A binder for this CcdB family protein from Sphingomonas sp. faced a mixed surface of helix and loop, where charged side chains lay beside aromatic and aliphatic ones. The chemical problem was to cover nonpolar groups without stranding charges away from water. The starting binder was an antibody Fv with no reliably modelled pose.

Target sequence: MAQFDAVKLRSGEFVVVLQSDLVDYLPTRLVAPLVPIDEAPSKVDRLNPIVTIDGRQYLIAVHLAATVPARQIGPTEMMLRDYDFMIKAALDILISGF

Starting heavy and light chains: VH: QVQLVQSGAEVKKPGSSVKVSCKASGGTFRKNIISWVRQAPGQGLEWMGGILPINGTTNYAQKFQGRVTITADESTSTAYMELSSLRSEDTAVYYCARHGYFGEDDPSIWGQGTMVTVSS VL: DIQMTQSPSTLSASVGDRVTITCRASRDVSPWLAWYQQKPGKAPKLLIYLASKLQSGVPSRFSGSGSGTEFTLTISSLQPDDFATYYCQQLLLSIPFTFGGGTKVEIK

The two are predicted to dock like this:
């Protein structure tokens, strides 16, 4: 499990790991929900990047980022590392903006 | 209606500094990114850096890191770009541009440009 | 930094021709890409934003398409007013907003 991996939580939620690999020894992980695009707002927004996973589009709900216990993280479904700049930019809207 | 109005043309000697202003009117200033872009004669557009006025955060192109300083004054809705240690190759038109931050379908708005000539 | 590669660098065309200009990004920037037109002595003029949205007041012969790393600007029927230099720009936050190298469209 690495930063920007799409995983399912043991509770069944689909999330992307935001936690830096530098601090992977912590007992928690910062994550954001992956929401199927057909269940999401239609407006394009820098806060909520759209990614494609196995041909289906998801919105990363960055404003709903939360911590979960590391033991709740299931196996990696897909690596979203190619979207790293886009995901970091969305996080920066919450933290510094630029 | 948003407008960006830049300060007038400048002639500078090598080794000196220039500070160009960009005043925004008719719209929100503090929550939008203000960029600085230059264009040397006959050359393409070159992004120099930008600022988000609400928190003062800046980002600079690597080429200009250490020579460029971008600031903003919210009270006057004015952004500034200062370029130091000027050389003849810094002769260019300098533009400011505003990019929408929230509701990213807002179009970019450009200043009229400021000619800076560096000659001995 | 994201590298933006624009092609061709120069294009000669006649009035009425279909013109296509390509911009490639080193990383996925979709949909944060803009197209500009610039004439000598003038500031760049926005044509297309969000990769495909036409700016108000821009003629409908201009269109933008593409996603991911590859984007195109198309002029469906070139007019005398359209010879100019065209630039793409990626606008992904937290990194430099880099431009393509430009495409000069010359009328034969």
């Amino acid at each position: 499990m690495a930063q920007f991996d799409a995983v399912k939580l043991r509770s069944g939620e689909f999330v992307v790991v935001l936690q830096s690999d530098l601090v992977d020894y912590l007992p928690t992980r910062l994550v954001a929900p992956l929401v199927p695009i057909d269940e999401a707002p239609s407006k394009v927004d820098r806060l909520n990047p759209i990614v494609t996973i196995d041909g289906r589009q998801y919105l990363i709900a960055v404003h709903l980022a939360a911590t979960v216990p590391a033991r709740q993280i299931g196996p990696t479904e897909m690596m979203l590392r190619d979207y790293d700049f886009m995901i970091k930019a969305a996080l920066d809207i919450l933290i510094s903006g630029f | 209606q948003v407008q960006l109005v830049q300060s007038g043309a400048e002639v500078k000697k090598p080794g000196s500094s220039v500070k160009v202003s960009c005043k925004a009117s008719g719209g929100t200033f503090r929550k939008n990114i203000i960029s600085w872009v230059r264009q040397a004669p006959g050359q393409g557009l070159e992004w120099m850096g930008g600022i988000l006025p609400i928190n003062g955060t800046t980002n600079y192109a690597q080429k200009f890191q250490g020579r460029v300083t971008i600031t903003a004054d919210e009270s006057t809705s004015t952004a500034y770009m200062e370029l130091s240690s000027l050389r003849s190759e810094d002769t260019a038109v300098y533009y400011c541009a505003r990019h929408g931050y929230f509701g990213e379908d807002d179009p970019s708005i450009w200043g009229q440009g400021t000619m800076v000539t560096v000659s001995s | 930094d994201i590298q933006m590669t624009q092609s061709p660098s120069t294009l000669s065309a006649s009035v009425g021709d279909r013109v296509t200009i390509t911009c490639r990004a080193s990383r996925d920037v979709s949909p944060w890409l803009a197209w500009y037109q610039q004439k000598p002595g003038k500031a760049p003029k926005l044509l297309i934003y969000l990769a495909s949205k036409l700016q108000s007041g821009v003629p409908s012969r201009f269109s933008g398409s593409g996603s991911g790393t590859e984007f195109t600007l198309t002029i469906s029927s070139l007019q005398p007013d359209d010879f100019a230099t065209y630039y793409c720009q990626q606008l992904l936050l937290s990194i430099p907003f880099t431009f393509g190298g430009g495409t000069k469209v010359e009328i034969k």

All structures and binding changes here came from a computational model, and none was observed experimentally. Numbering runs sequentially along each chain, not by an antibody scheme. Each step was built on the baseline, the best design up to then.

## Step 1: Three loops

Heavy-chain T57I and Y101R were combined with light-chain W32R, at positions with no assignable contacts. The variant came out behind in the prediction. It too lacked a reliable pose, so contacts could not explain the loss.

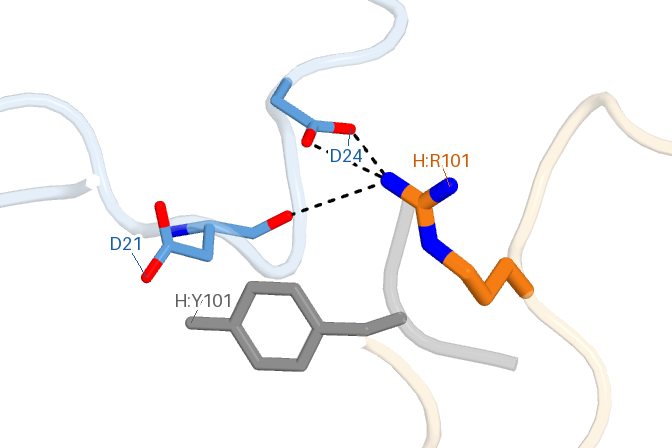
Heavy-chain Y101R near target Asp21 and Asp24, with the old binder laid onto the new pose; close-ups show old side chains gray, new ones orange and target residues blue. In every panel, a dashed line is a polar contact in that particular model; the discussion ignores those that don't recur across predictions.

## Step 2: Both CDR3 loops

Heavy-chain Y101F and light-chain L93V and S94G each trimmed a side chain whose partners were unknown. The result was a predicted loss. The pose remained uncertain, leaving no structural explanation.

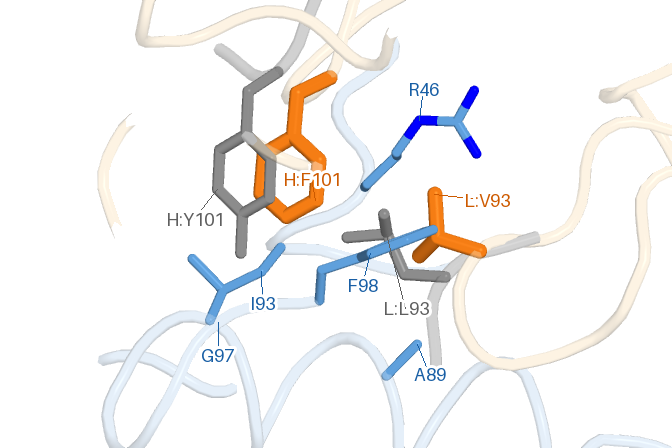
Heavy-chain Y101F and light-chain L93V with target Arg46, Ile93 and Phe98.

## Step 3: A hydroxyl and an amine

Heavy-chain G100S and light-chain L93K were also made without known contacts. This design was more likely to bind, by the model, and became the baseline.

A defined pose emerged. Light-chain Lys93 lay against target Phe85 and formed a salt bridge with Asp92, while heavy-chain Ser100 made no consistent contact. Lysine plausibly suited this spot by offering both a hydrocarbon stem and a charged tip, although the serine might have helped shape its own loop.

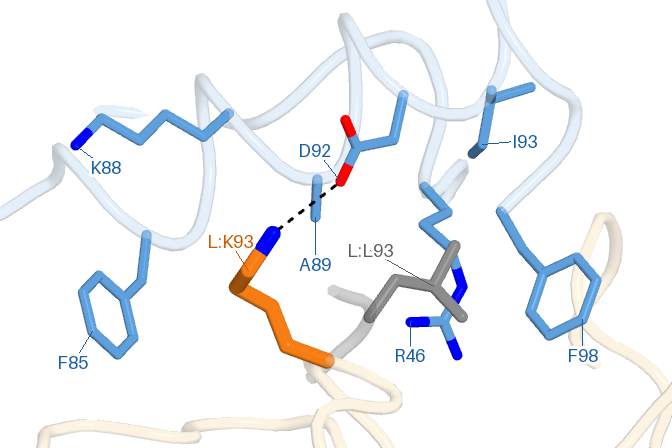
Light-chain L93K with target Phe85, Lys88 and Asp92.

## Step 4: Three bulky residues

Heavy-chain L52A and Y101R accompanied light-chain W32V. Heavy-chain Leu52 had packed against target Gly97 and Phe98. Heavy-chain Tyr101 had touched Arg46, Ile93 and Phe98, its backbone hydrogen-bonding to Arg46, and light-chain Trp32 had covered target residues 44 to 46.

A large predicted loss followed, with no dependable pose. Removing so much nonpolar surface at once was a likely cause.

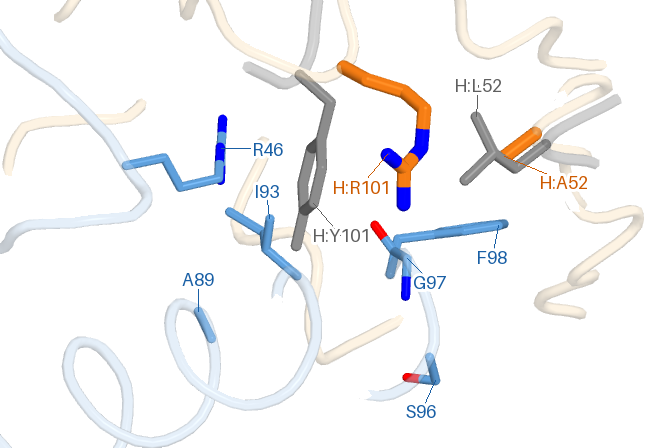
Heavy-chain Y101R and L52A, laid onto the earlier pose, near target Arg46, Ile93 and Phe98.

## Step 5: Two charged positions

Heavy-chain E104D shortened a residue that touched target Lys43 and Val44 and hydrogen-bonded to the Val44 backbone. Light-chain R27W replaced an arginine that paired with target Asp84 and rested on Phe85.

The variant was expected to be a much weaker binder, and its pose was unresolved. Tryptophan could not have kept the salt bridge, and the shorter acid might also have fallen short of Val44.

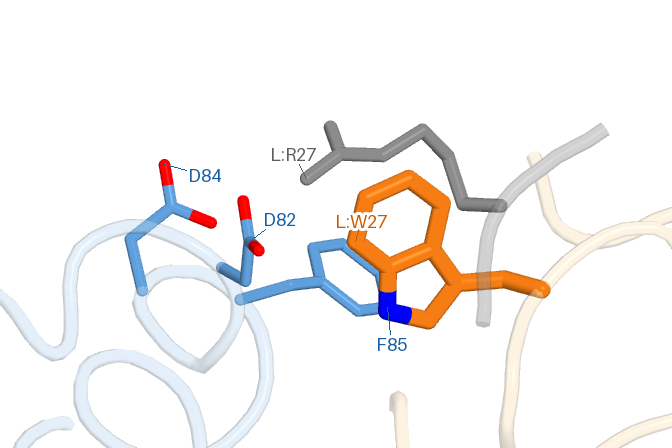
Light-chain R27W with target Asp82, Asp84 and Phe85.

## Step 6: CDR-H3 and CDR-L2

Heavy-chain Y101F removed the hydroxyl from the ring beside target Arg46, Ile93 and Phe98. Light-chain A51T and Q55E altered positions without lasting target contacts.

Together they were predicted to be very harmful, and no pose was convincing. The contacts did not explain this, since the ring remained and the hydroxyl had no identified partner.

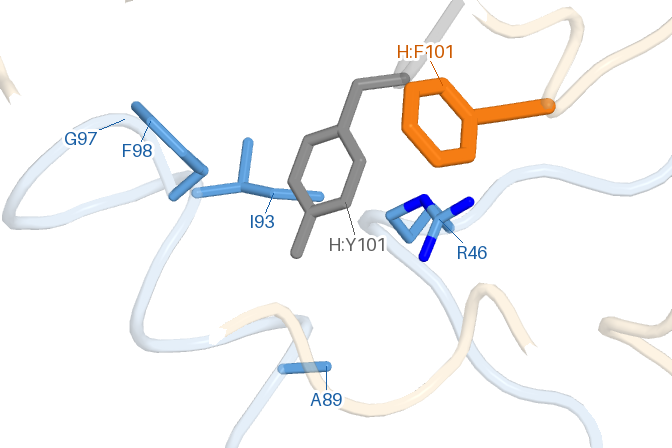
Heavy-chain Y101F, laid onto the earlier pose, with target Arg46, Ile93 and Phe98.

## Step 7: CDR-L1 and CDR-L3

Light-chain R27M removed the charge facing target Asp84, and light-chain L91I altered a residue whose backbone hydrogen-bonded to target Arg46.

This pair fell far behind in the prediction and could not be placed reliably. Losing the salt bridge was again a plausible cause, though isoleucine's branching near the backbone might also have disturbed the hydrogen bond.

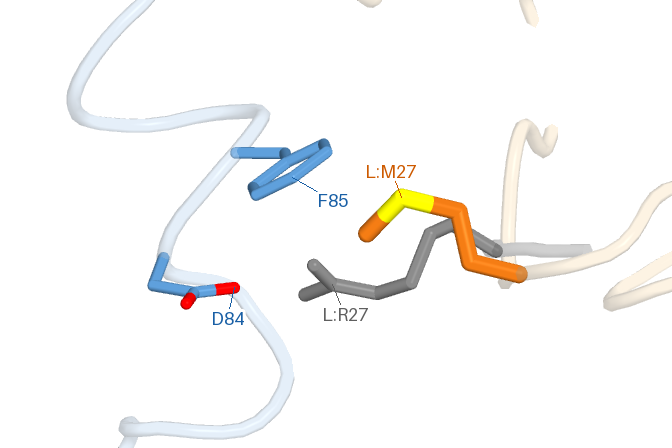
Light-chain R27M, laid onto the earlier pose, with target Asp84 and Phe85.

## Step 8: Around target Val44

Heavy-chain E104Y replaced the glutamate against target Lys43 and Val44, while light-chain W32V shrank the residue over Val44, Asp45 and Arg46.

By the model, binding became far less likely, and no clear pose survived. Both substitutions altered contacts with one target loop, which might have left it poorly held.

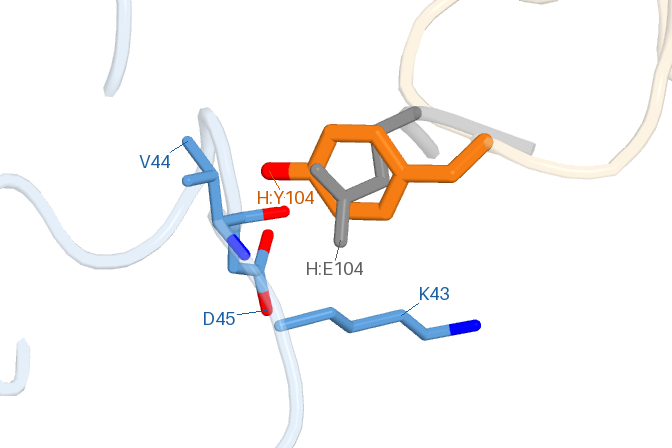
Heavy-chain E104Y, laid onto the earlier pose, with target Lys43, Val44 and Asp45.

## Step 9: A threonine and two aspartates

Heavy-chain T28S and D105E were joined by light-chain D28I. Heavy-chain Thr28 had no regular partner, heavy-chain Asp105 formed a salt bridge with target Lys43, and light-chain Asp28 only grazed target Met86. The outcome was a predicted gain, and all three were kept.

Light-chain Ile28 packed against target Asp82 and Tyr83. Heavy-chain Glu105 traded the salt bridge for packing on Lys43 and Val44 and a hydrogen bond to the Val44 backbone, largely taking over from heavy-chain Glu104. Light-chain Pro31 also reached Val44, while heavy-chain Ser28 stayed uninvolved. Replacing an acid near Asp82 with a nonpolar group might have helped, but was not tested alone.

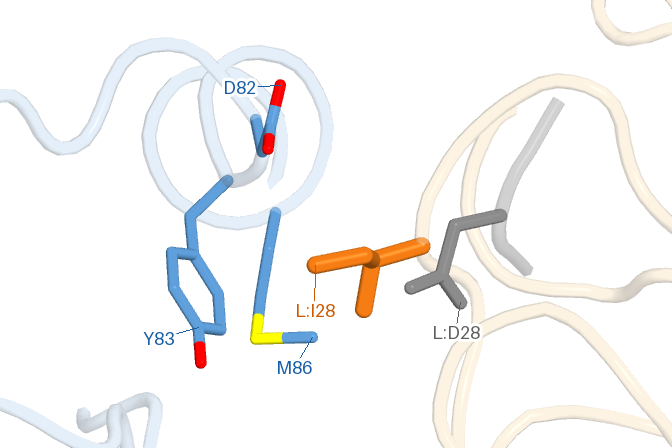
Light-chain D28I with target Asp82, Tyr83 and Met86.

## Step 10: Two marginal contacts

Heavy-chain E104D returned, now with light-chain I95P. The old residues only brushed target Lys43 and Phe85, respectively. The variant came out ahead in the prediction and became the baseline.

Neither new residue held a target contact. Light-chain Lys93 gained packing on target Lys88, and light-chain Ser94 left target Phe98. Proline might have stiffened CDR-L3 usefully. The tolerance of E104D cast suspicion on R27W in step 5, although the neighboring heavy-chain residue had since changed.

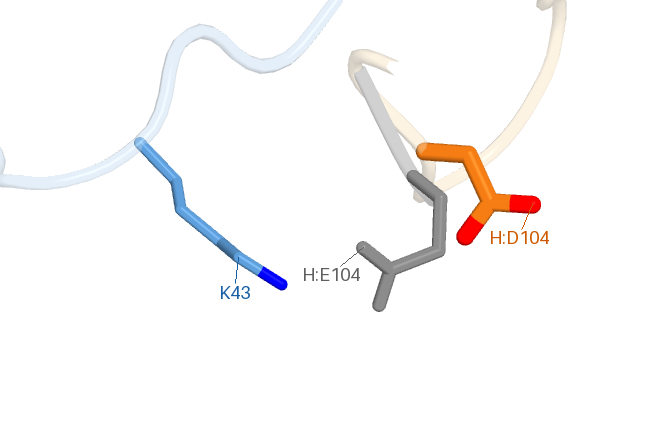
Heavy-chain E104D with target Lys43.

## Step 11: Two isoleucines

Heavy-chain I51L changed a residue at the fringe of target Phe98, and light-chain I28K changed the one against target Asp82 and Tyr83. The design was expected to be a weaker binder.

Both positions kept their contacts, which left the loss unexplained. Light-chain Lys28 formed no salt bridge with Asp82, so its charge might have gone uncompensated.

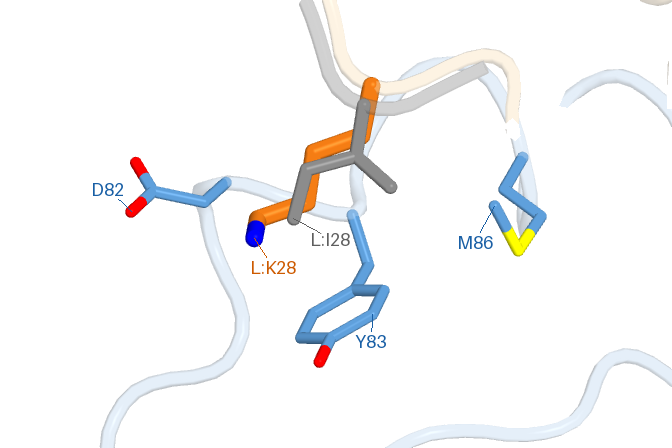
Light-chain I28K with target Asp82, Tyr83 and Met86.

## Step 12: Three neighbors in CDR-L3

Light-chain L91F, L92F and K93A were made together. Both leucines had hydrogen-bonded to target Arg46 through their backbones, and the second also touched Phe85 and Met86. The lysine had contacted target Phe85, Lys88 and Asp92.

The predicted loss was large, and the pose became indeterminate. Alanine could not pair with Asp92, and two added rings might have crowded the loop.

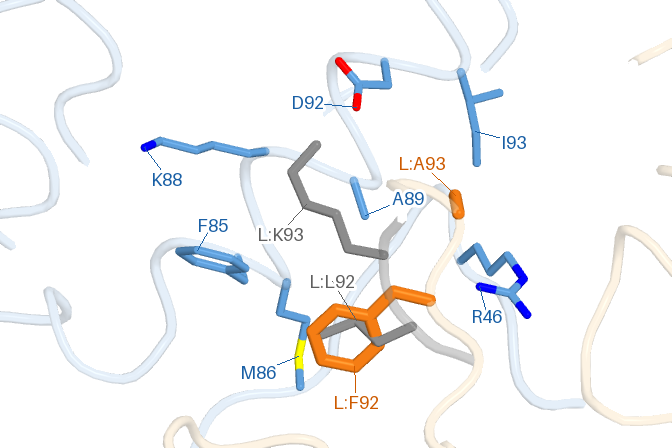
Light-chain K93A and L92F, laid onto the earlier pose, with target Arg46, Phe85 and Asp92.

## Step 13: A glycine and a phenylalanine

Heavy-chain G50L added bulk at a position just reaching target Phe98. Light-chain F97E put a charge where there had been no persistent target contact. The combination was predicted to be strongly harmful.

The binder adopted a different pose, with heavy-chain Leu50 on target Phe85 and light-chain Glu97 making no stable contact. Such positions typically lie near the junction of the two chains, where bulk or charge could have distorted the binding surface.

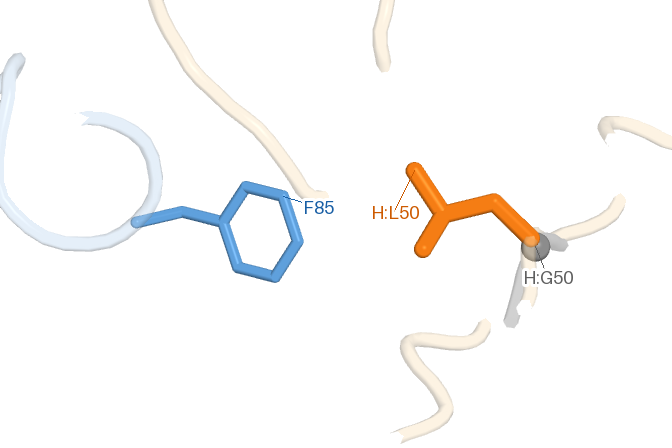
Heavy-chain G50L with target Phe85, the old binder laid onto the new pose.

## Step 14: Two tyrosines and a leucine

Heavy-chain I51Y, at the edge of target Phe98, came with light-chain R27L and L92Y. Light-chain Arg27 had engaged target Asp84, Phe85 and the Arg81 backbone, and light-chain Leu92 had contacted Arg46, Phe85 and Met86.

The variant was much less likely to bind, by the model, and had no trustworthy pose. Loss of the arginine's polar bonds and crowding by either tyrosine were both plausible reasons.

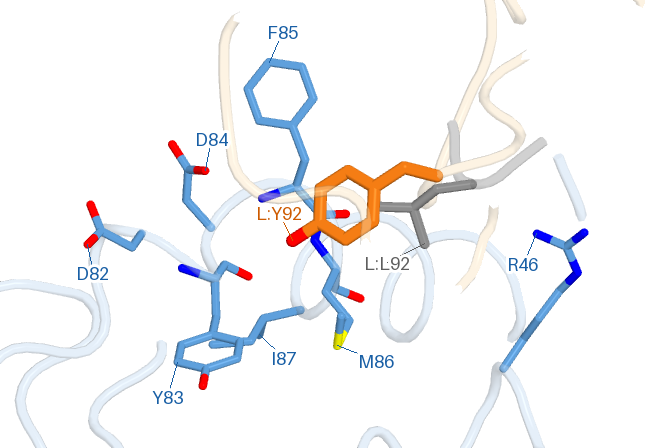
Light-chain L92Y, laid onto the earlier pose, with target Arg46, Phe85 and Met86.

## Step 15: Around target Phe98

Heavy-chain L52Y replaced the leucine on target Gly97 and Phe98, and heavy-chain Y101R replaced the ring against Arg46, Ile93 and Phe98. The design finished far behind in the prediction.

Heavy-chain Tyr52 kept only Phe98, and heavy-chain Arg101 only its backbone hydrogen bond. Heavy-chain Thr57 and Asn59 lost their bonds to the target backbone, and heavy-chain Glu105 left Lys43, though light-chain Trp32 gained Asp45. The hold on the target's C-terminus apparently loosened, and a cation beside Arg46 might have added repulsion.

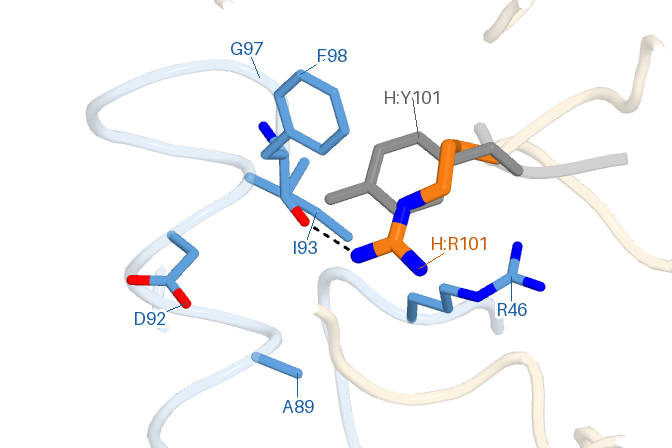
Heavy-chain Y101R with target Arg46, Ile93 and Phe98.

## Step 16: Three aromatics

Heavy-chain Y101W and F102L were combined with light-chain W32E. The tyrosine had contacted target Arg46, Ile93 and Phe98, the phenylalanine Ile93, and the tryptophan Val44 and Arg46. This variant was expected to be a stronger binder and was retained.

Heavy-chain Trp101 preserved the tyrosine's contacts and added a hydrogen bond to the target Gly97 backbone. Heavy-chain Leu102 touched both Arg46 and Ile93, and light-chain Glu32 formed a salt bridge with Arg46. Surrounding that arginine with packing and a countercharge probably outweighed the loss of heavy-chain Glu105's contacts with Lys43 and Val44, though no substitution was isolated.

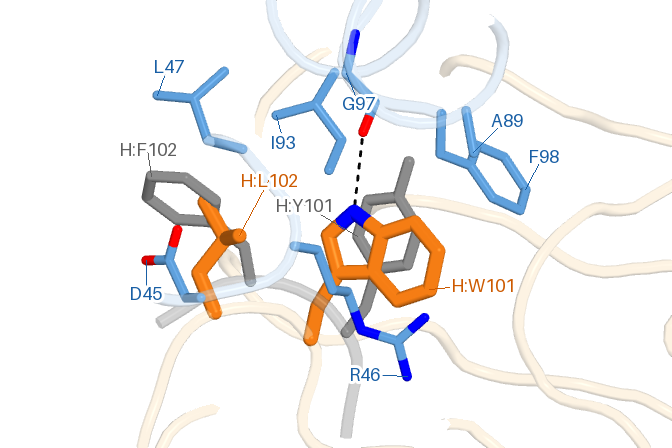
Heavy-chain Y101W and F102L with target Arg46, Ile93, Gly97 and Phe98.

## What the predictions favored

The step 16 design was the best overall, far ahead of the start in the prediction and with a confidently modelled interface. It carried heavy-chain T28S, G100S, Y101W, F102L, E104D and D105E, and light-chain D28I, W32E, L93K and I95P.

Final sequences: VH: QVQLVQSGAEVKKPGSSVKVSCKASGGSFRKNIISWVRQAPGQGLEWMGGILPINGTTNYAQKFQGRVTITADESTSTAYMELSSLRSEDTAVYYCARHSWLGDEDPSIWGQGTMVTVSS VL: DIQMTQSPSTLSASVGDRVTITCRASRIVSPELAWYQQKPGKAPKLLIYLASKLQSGVPSRFSGSGSGTEFTLTISSLQPDDFATYYCQQLLKSPPFTFGGGTKVEIK

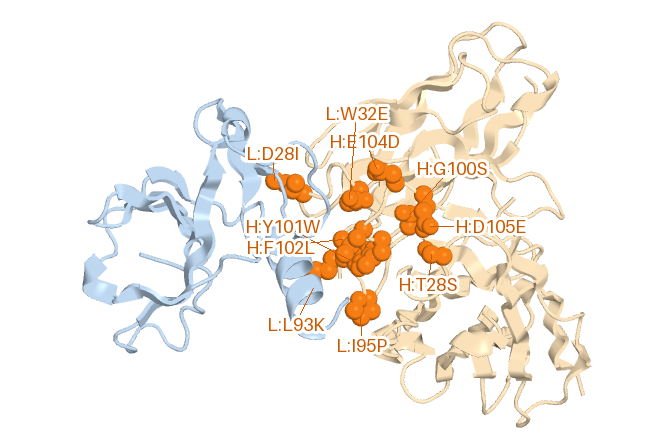
The final complex, with the target pale blue, the binder pale orange and side chains differing from the start as orange spheres.

The predictions favored enclosing target Phe98 with nonpolar side chains: heavy-chain Ile33, Leu52 and Trp101 and light-chain Phe97. Small polar heavy-chain residues, Asn55, Thr57 and Asn59, bonded to the nearby target backbone. Target Arg46 was best served by an acid at light-chain 32, a backbone hydrogen bond from light-chain Leu91, and an aromatic and an aliphatic residue at heavy-chain 101 and 102, which also covered Ile93.

Around target Phe85, the model favored long basic side chains, light-chain Arg27 and Lys93, that packed on the ring while pairing with Asp84 and Asp92. Aliphatic light-chain Ile2, Ile28 and Leu92 completed the cover from Asp82 to Met86. Contacts with target Lys43 and Val44 appeared dispensable.

Because substitutions always came in groups, the warnings remained inferences. The predictions argued against removing the charge at light-chain 27 or 93, placing arginine at heavy-chain 101 or rings at light-chain 91 and 92, and combining bulk at heavy-chain 50 with an acid at light-chain 97.